Side-chain swaps in a nanobody designed against acylphosphatase

The target is an acylphosphatase from Bacillaceae.

Target sequence: MRKHLTISGRVQGVGFRNSAQMRAKEMNLYGWVQNNDDGTVELEVEGKEERLNTFIQQLDEGLNKFINVEHMEIETMEDYGYDSFQTR

Starting nanobody, numbered sequentially and not by an antibody scheme: QVQLQESGGGLVQAGGSLRLSCTTSGFTSSIKTMSWFRQAPGEEREFVGAIIPNRGILDYADSVKGRFTISRDNAKNTFYLQMNSLKTEDTAVYYCAADVTGSYNPTSEEKYDYWGQGTQVTVSS

Structure prediction before any mutation:
Amino acid sequence: MRKHLTISGRVQGVGFRNSAQMRAKEMNLYGWVQNNDDGTVELEVEGKEERLNTFIQQLDEGLNKFINVEHMEIETMEDYGYDSFQTR
Amino acid sequence: QVQLQESGGGLVQAGGSLRLSCTTSGFTSSIKTMSWFRQAPGEEREFVGAIIPNRGILDYADSVKGRFTISRDNAKNTFYLQMNSLKTEDTAVYYCAADVTGSYNPTSEEKYDYWGQGTQVTVSS
Repeated sequence: MRKHLTISGRVQGVGFRNSAQMRAKEMNLYGWVQNNDDGTVELEVEGKEERLNTFIQQLDEGLNKFINVEHMEIETMEDYGYDSFQTR
Repeated sequence: QVQLQESGGGLVQAGGSLRLSCTTSGFTSSIKTMSWFRQAPGEEREFVGAIIPNRGILDYADSVKGRFTISRDNAKNTFYLQMNSLKTEDTAVYYCAADVTGSYNPTSEEKYDYWGQGTQVTVSS
């Protein structure tokens, strides 16, 4: 299963991308994370559904004390075949 | 007695719009996740989208992203599926389903104990 996320809130300049990459690697999830010019964070993540759901719930709760997630827009789709998790 | 009732289905031409409603009643706990599923003739039931209203989370199947929108009206105990730019492949029976437990498992049919009876949507070319 793969999910594409657009995340809004206090999510740029607060260590979001680094924290997401570290957590995804710990959970054996693959994909990428990037900042958008509109202040949102865009992320794609794939792996087993239960791990994806846990990871997304952790993103929503904030991976560090400086992150505040206010909204997530998510697209659920089939695997692409990522083999790493990249900050880009 | 807990009830979900879908309404608003019907016949529409491709490119058109339709809004489905899911009216909820009898719940003793708040609905934590509401989802829409659909089933075309001869197909397995598939995930359409979900809302976790207290967290501002929306999740859509890639086949409907950008065309369908899920929303809630708390005053009417109603959830909506706004369907725009309809295609013939959107023809299906549409179901709403509710989870009161708060687990984030929007695509897992097994996590929903409460289901509506469905409303037919038919998109003609």

Nothing here has been measured: all structures and all effects on binding are a model's predictions.

The first design makes the swap I57K in CDR2 of the starting nanobody, which serves as the template until a better design replaces it. Binder I57 rests against target D60 and M72. The swap is predicted to weaken affinity severely. The model finds no reliable placement for the variant. Although lysine might be expected to pair with D60, the site probably needs a nonpolar side chain against M72, where a charge would be costly to bury.

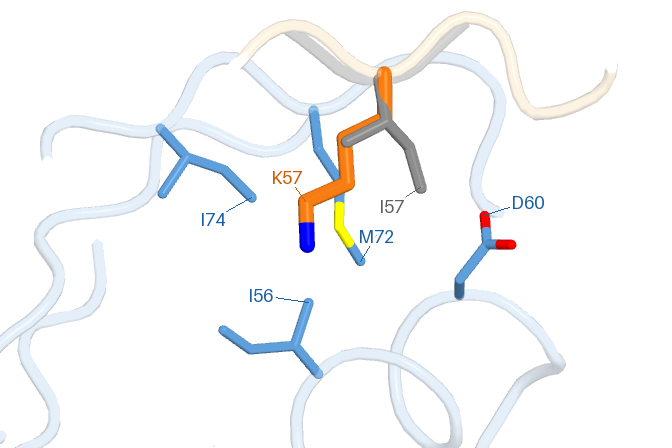
I57K is overlaid on the template's pose, with the old side chain in gray, the new one in orange, and target I56, D60, M72 and I74 in blue. The close-ups each come from a single predicted structure, whose polar contacts are dashed; only those that persist from model to model count as bonds in the text.

The next design combines M34V in CDR1 with G56S in CDR2. Binder M34 has no lasting contact with the target, while G56 hydrogen-bonds through its backbone to target H71 and to the backbone of M72. In terms of predicted binding, the pair is an improvement over the template. V34 also makes no regular contact. S56 keeps the backbone bonds and adds both packing and a side-chain hydrogen bond to H71, which binder L58 ceases to touch. Serine offers the more visible explanation, but the two effects cannot be separated. Both swaps enter the template.

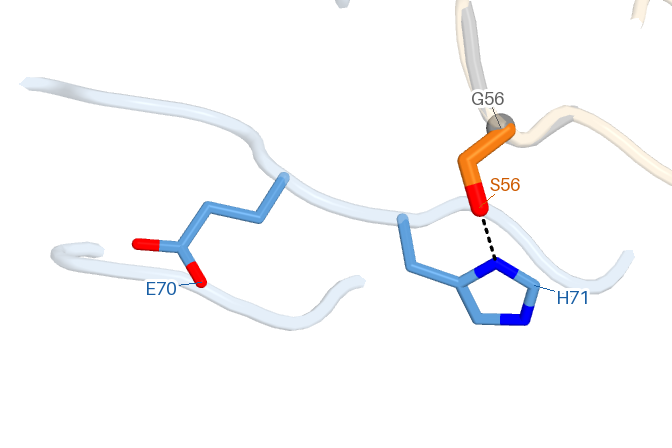
G56S is shown with target E70 and H71.

R55Y and Y104H come together. Binder R55 lies against target D60, forming a salt bridge with it and a hydrogen bond to its backbone, while Y104, in CDR3, leans on the target helix at N53 and I56. Applied to this binder, the swaps are predicted to be highly detrimental to binding. No dependable complex emerges. Losing the charge pair and shrinking the aromatic ring could each contribute.

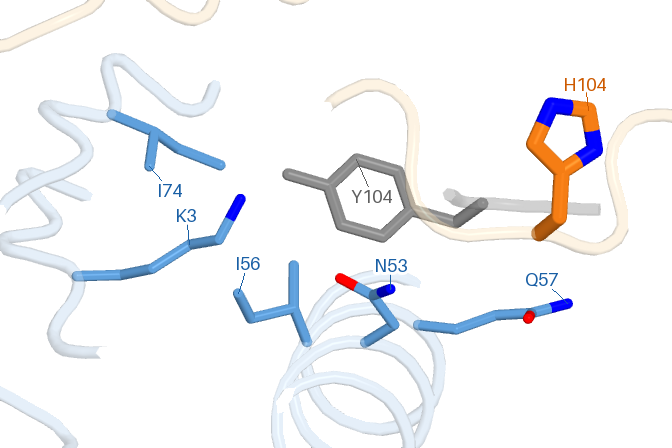
Y104H is superimposed on the template's pose near target N53, I56 and Q57.

N105D alters a CDR3 residue that hydrogen-bonds to target N53. The variant is predicted to bind far less strongly. Aspartate keeps the bond to N53 but brings a negative charge close to target E49, and binder S56 loses its packing against target H71. Since asparagine and aspartate are nearly the same shape, repulsion is the likely cause.

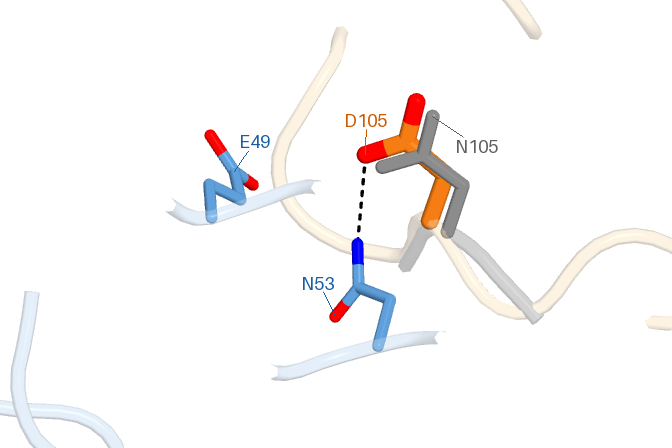
N105D appears beside target E49 and N53.

I57M returns to the binder isoleucine that touches target D60 and M72. Judged against the template, it confers diminished binding in the model. Methionine reaches the same two residues, and binder Y104 gains contact with target Q57, so the contacts alone do not explain the loss. A flexible chain may pay more to settle into this site than a stiffer, branched one.

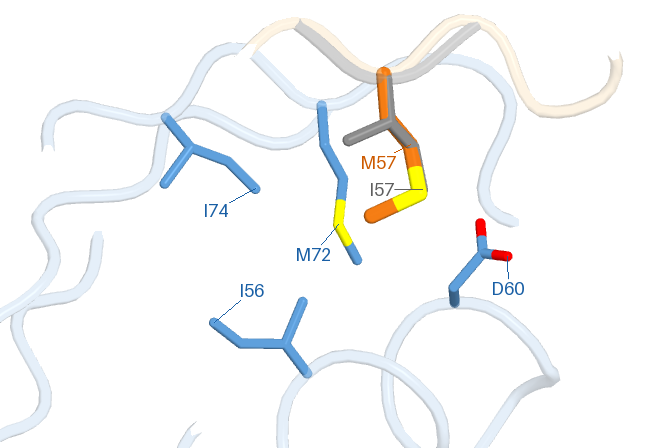
I57M is shown among target I56, D60, M72 and I74.

Another design pairs D59Y with Y104N. Binder D59 forms a salt bridge with target K3, touches I74 and hydrogen-bonds to T76, while binder Y104 sits on target N53 and I56. Compared with the template, the pair produces much looser predicted binding. The model cannot settle on a bound arrangement. One swap removes a charge pair and the other a broad packing surface, and either could be responsible.

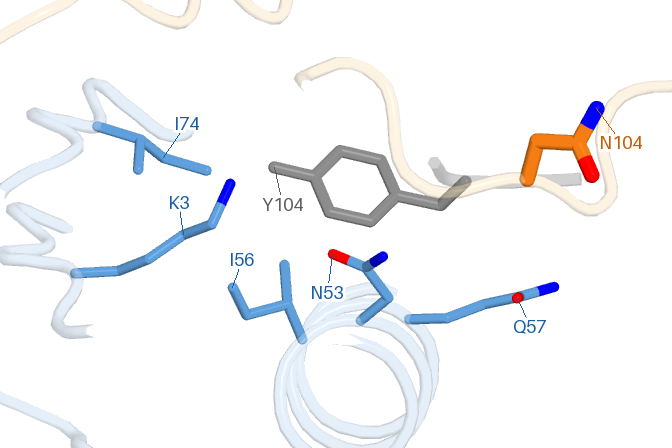
Y104N is placed on the template's pose, with target N53, I56 and Q57 nearby.

Y104D changes only the binder tyrosine that covers target N53 and I56. It is computed to weaken affinity greatly. With no trustworthy complex, new contacts cannot be assigned, but this swap shows that position 104 matters on its own. A short carboxylate is presumably a poor substitute for a ring against the nonpolar I56.

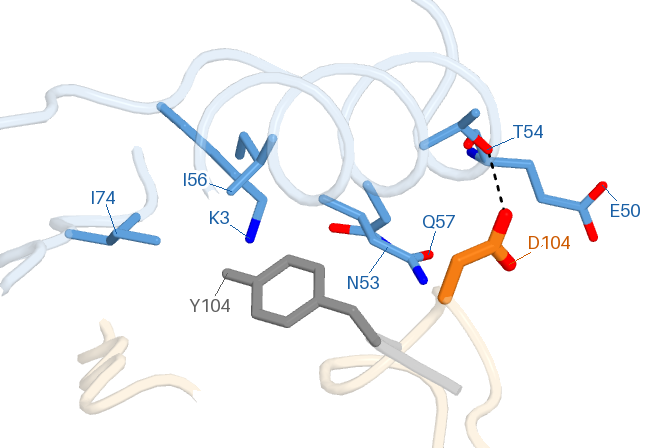
Y104D is drawn with target residues including E50, N53, I56 and Q57.

S56Y and L58I both fall in the stretch of CDR2 that pairs with a target strand. The side chain of binder S56 touches and hydrogen-bonds to target H71, and that of binder L58 lies against target E73. For predicted binding, the design is a long step backward. The backbone bonds survive at both positions, and binder I57 gains contact with target I74, but the side-chain contacts to H71 and E73 disappear. Strand pairing alone seems insufficient, though each swap's share of the loss is unknown.

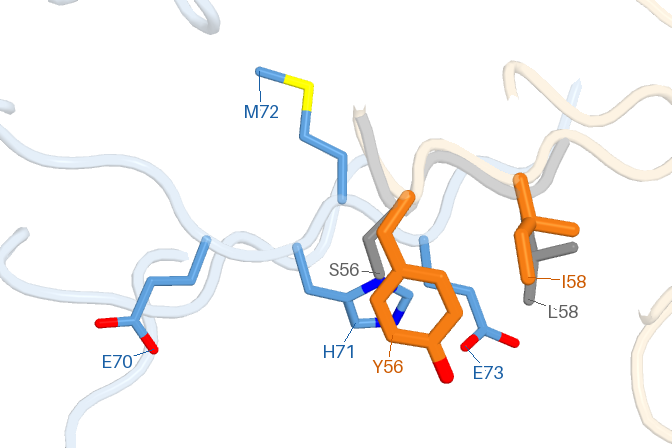
S56Y and L58I are shown along target E70, H71, M72 and E73.

S56L, made alone, replaces the same serine and its hydroxyl bond to target H71. It is predicted to be detrimental to binding. Leucine still touches H71 and preserves the backbone bonds, but its side chain cannot form a hydrogen bond. This suggests that a small polar group suits the position better than added bulk.

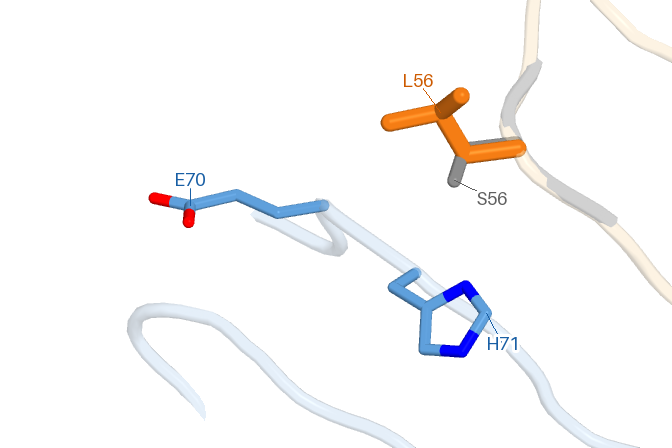
S56L appears next to target E70 and H71.

K32F changes a CDR1 lysine that has no persistent contact with the target. This variant is expected to bind more strongly. Phenylalanine makes no regular contact either, and the salt bridge between binder K65 and target E73 is lost, so the contacts do not account for the gain. An indirect effect on loop shape is possible. K32F joins the template.

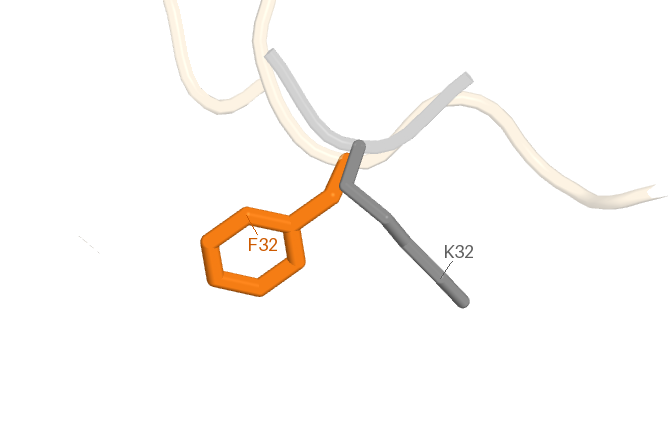
K32F is shown with no target residue near enough to draw.

Y104R replaces the tyrosine that, in this template, rests on target N53 and I56 and bonds to N53 through its backbone. Set against the template, it confers sharply diminished binding in the model. The variant has no convincing docked position. Arginine is long, so reach alone apparently cannot stand in for an uncharged aromatic ring.

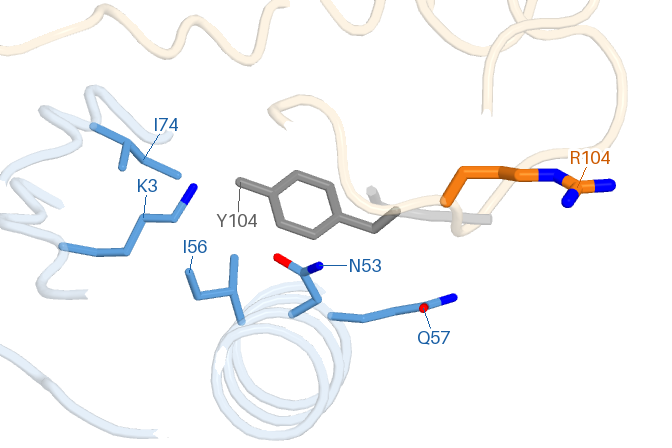
Y104R is overlaid on the template's pose beside target N53, I56 and Q57.

N105L puts a nonpolar side chain in place of the binder asparagine bonded to target N53. It produces roughly equivalent predicted binding. Leucine only grazes target K3, E49, N53 and I74. Elsewhere, binder D59 and Y104 gain hydrogen bonds and K65 recovers its salt bridge, while R55 loses a hydrogen bond and S56 and L58 lose packing. The bond to N53 thus looks dispensable, or its loss is offset by these shifts. The template keeps N105.

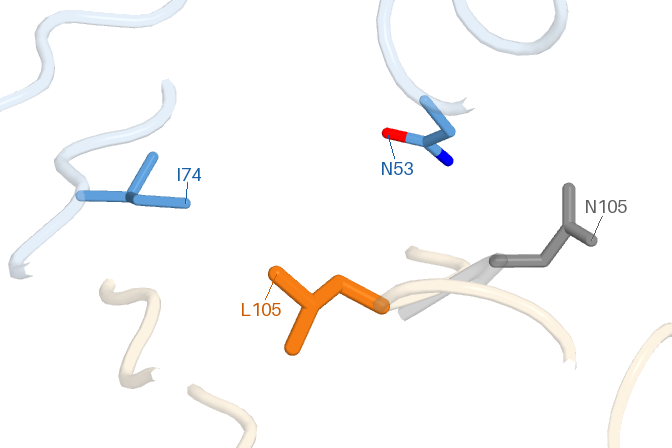
N105L is shown with target N53 and I74.

T107Y alters a CDR3 threonine that touches target M1 and hydrogen-bonds to E49. The swap is expected to weaken affinity by a wide margin. No reliable complex is obtained. A plausible reading is that tyrosine holds its hydroxyl too far from the backbone to reproduce the bond to E49.

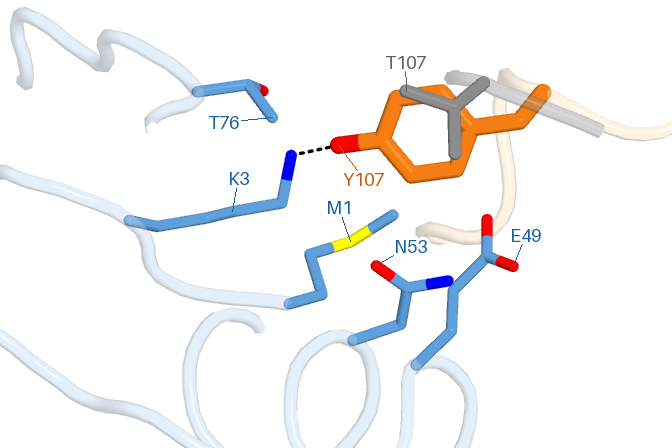
T107Y is drawn with target M1, K3, E49, N53 and T76.

G102A and N105Q are combined in CDR3. Binder G102 only brushes target Q57, and binder N105 bonds to target N53. In terms of modelled binding, the pair is a step backward from the template. Alanine remains at the fringe of Q57, glutamine lies against N53 without the hydrogen bond, and binder K65 regains its salt bridge to target E73. Because leucine gives up the same bond at no clear cost, that loss is a weak explanation. Glutamine's length or reduced flexibility at 102 may matter instead.

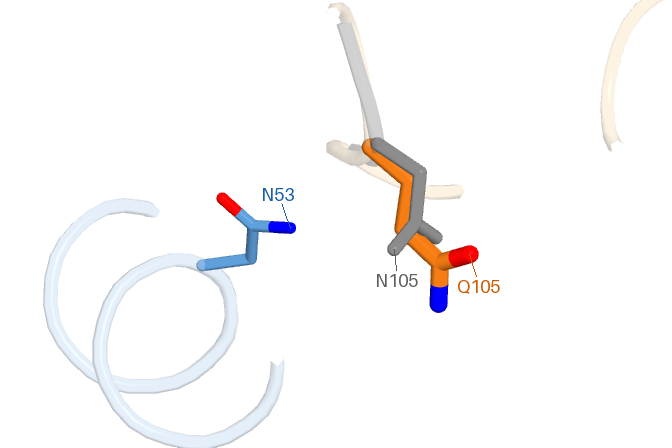
N105Q appears beside target N53.

P106M replaces a CDR3 proline in marginal contact with target K3 and N53. Applied to this binder, it is predicted to be beneficial for binding. Methionine itself only skims target I74, but its neighbors shift. Binder Y104 leaves N53 and gains packing and a hydrogen bond with target D60, binder N105 trades its bond to N53 for packing, and binder R55 loses its bond to the D60 backbone. Removing proline's constraint may let the loop sit more comfortably on the helix. P106M is carried into the template.

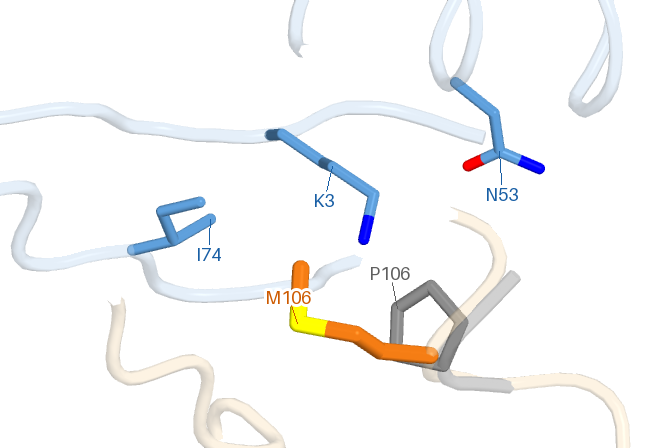
P106M is shown with target K3, N53 and I74.

L58K is paired with T107W. The binder L58 side chain rests on target E73, while binder T107 now bonds to target E49 and touches T76. The variant is predicted to bind less strongly. K58 retains the backbone bonds but loses the E73 packing and forms no salt bridge in return. W107 lies against target M1 and T76 without bonding to E49. Either loss could matter. Since a complex is still modelled with tryptophan, albeit on a different template, bulk alone is unlikely to explain the T107Y result.

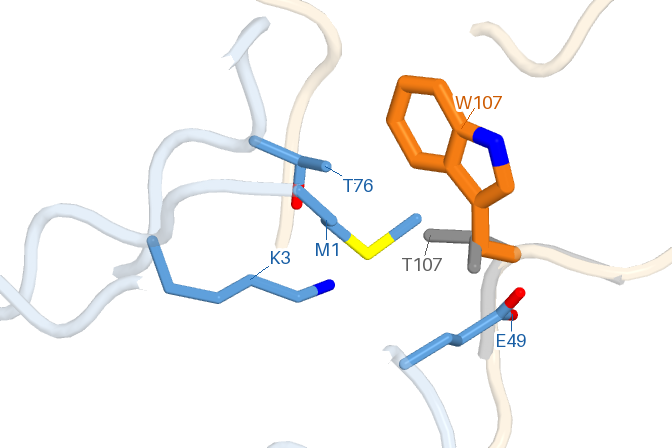
T107W is drawn among target M1, K3, E49 and T76.

R55E reverses the charge of the binder arginine that touches and salt-bridges target D60 and now bonds to the backbone of target V69. Judged against the template, it confers greatly diminished predicted binding. The model gives no credible placement, most likely because attraction to D60 has become repulsion.

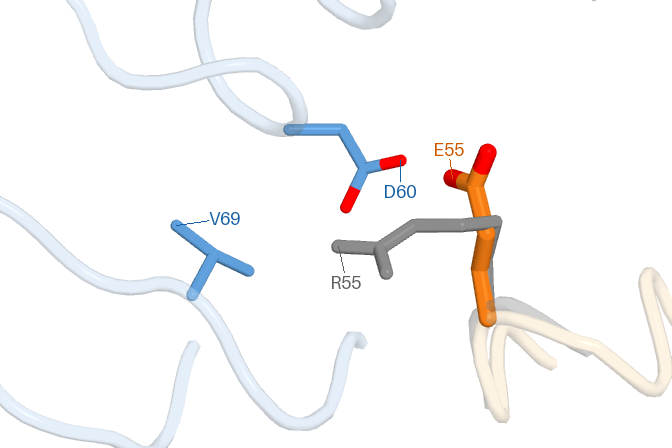
R55E is superimposed on the template's pose near target D60 and V69.

F32H changes the CDR1 phenylalanine, which has no sustained contact with the target. Compared with the template, it produces about the same computed binding. Histidine likewise makes no regular contact, and the position seems to accept either ring. The template keeps F32.

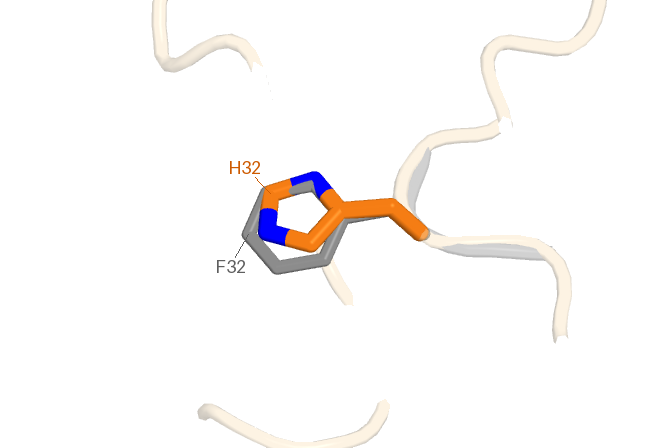
F32H is shown without target residues, as none lies close enough.

The best design overall carries K32F, M34V, G56S and P106M. Its interface is modelled with confidence, and it is predicted to bind far better than the starting nanobody.

Its sequence: QVQLQESGGGLVQAGGSLRLSCTTSGFTSSIFTVSWFRQAPGEEREFVGAIIPNRSILDYADSVKGRFTISRDNAKNTFYLQMNSLKTEDTAVYYCAADVTGSYNMTSEEKYDYWGQGTQVTVSS

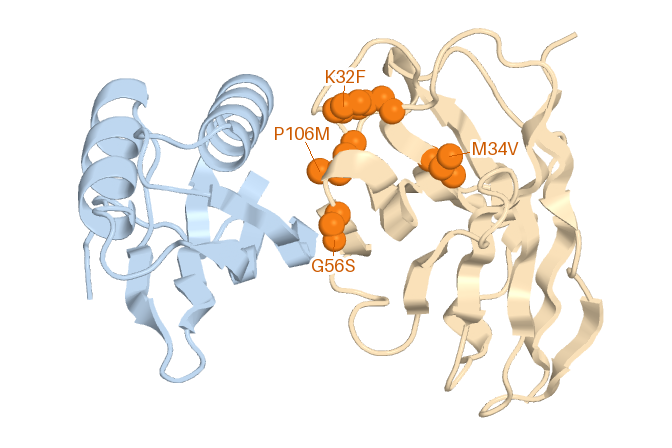
The whole complex is shown with the target in pale blue, the binder in pale orange, and the side chains changed by K32F, M34V, G56S and P106M as orange spheres.

The predictions favor a binder that pairs with the target's strand while covering the adjacent helix. Binder positions 56, 58, 60 and 62 supply backbone bonds to target M72, I74 and T76. Around them, the preferred side chains are a positive arginine at 55 for target D60, a small hydrogen-bonding serine at 56 for target H71, and a branched, nonpolar isoleucine at 57 for target M72. Binder L58 against target E73 and binder D59 opposite target K3 also appear worth keeping, though both are varied only alongside other swaps.

In CDR3, the predictions favor tyrosine at 104, lying on target I56, Q57 and D60, an uncharged asparagine or leucine at 105, and methionine over proline at 106. The small hydroxyl side chains of binder T107 and the unvaried S108 bond to target E49. Away from the contact surface, a ring is preferred to lysine at binder position 32. The changes to avoid are acids facing target E49 or D60, a lysine at binder position 57, replacement of the tyrosine at 104, and large side chains that sacrifice the hydrogen bonds at 56 or 107.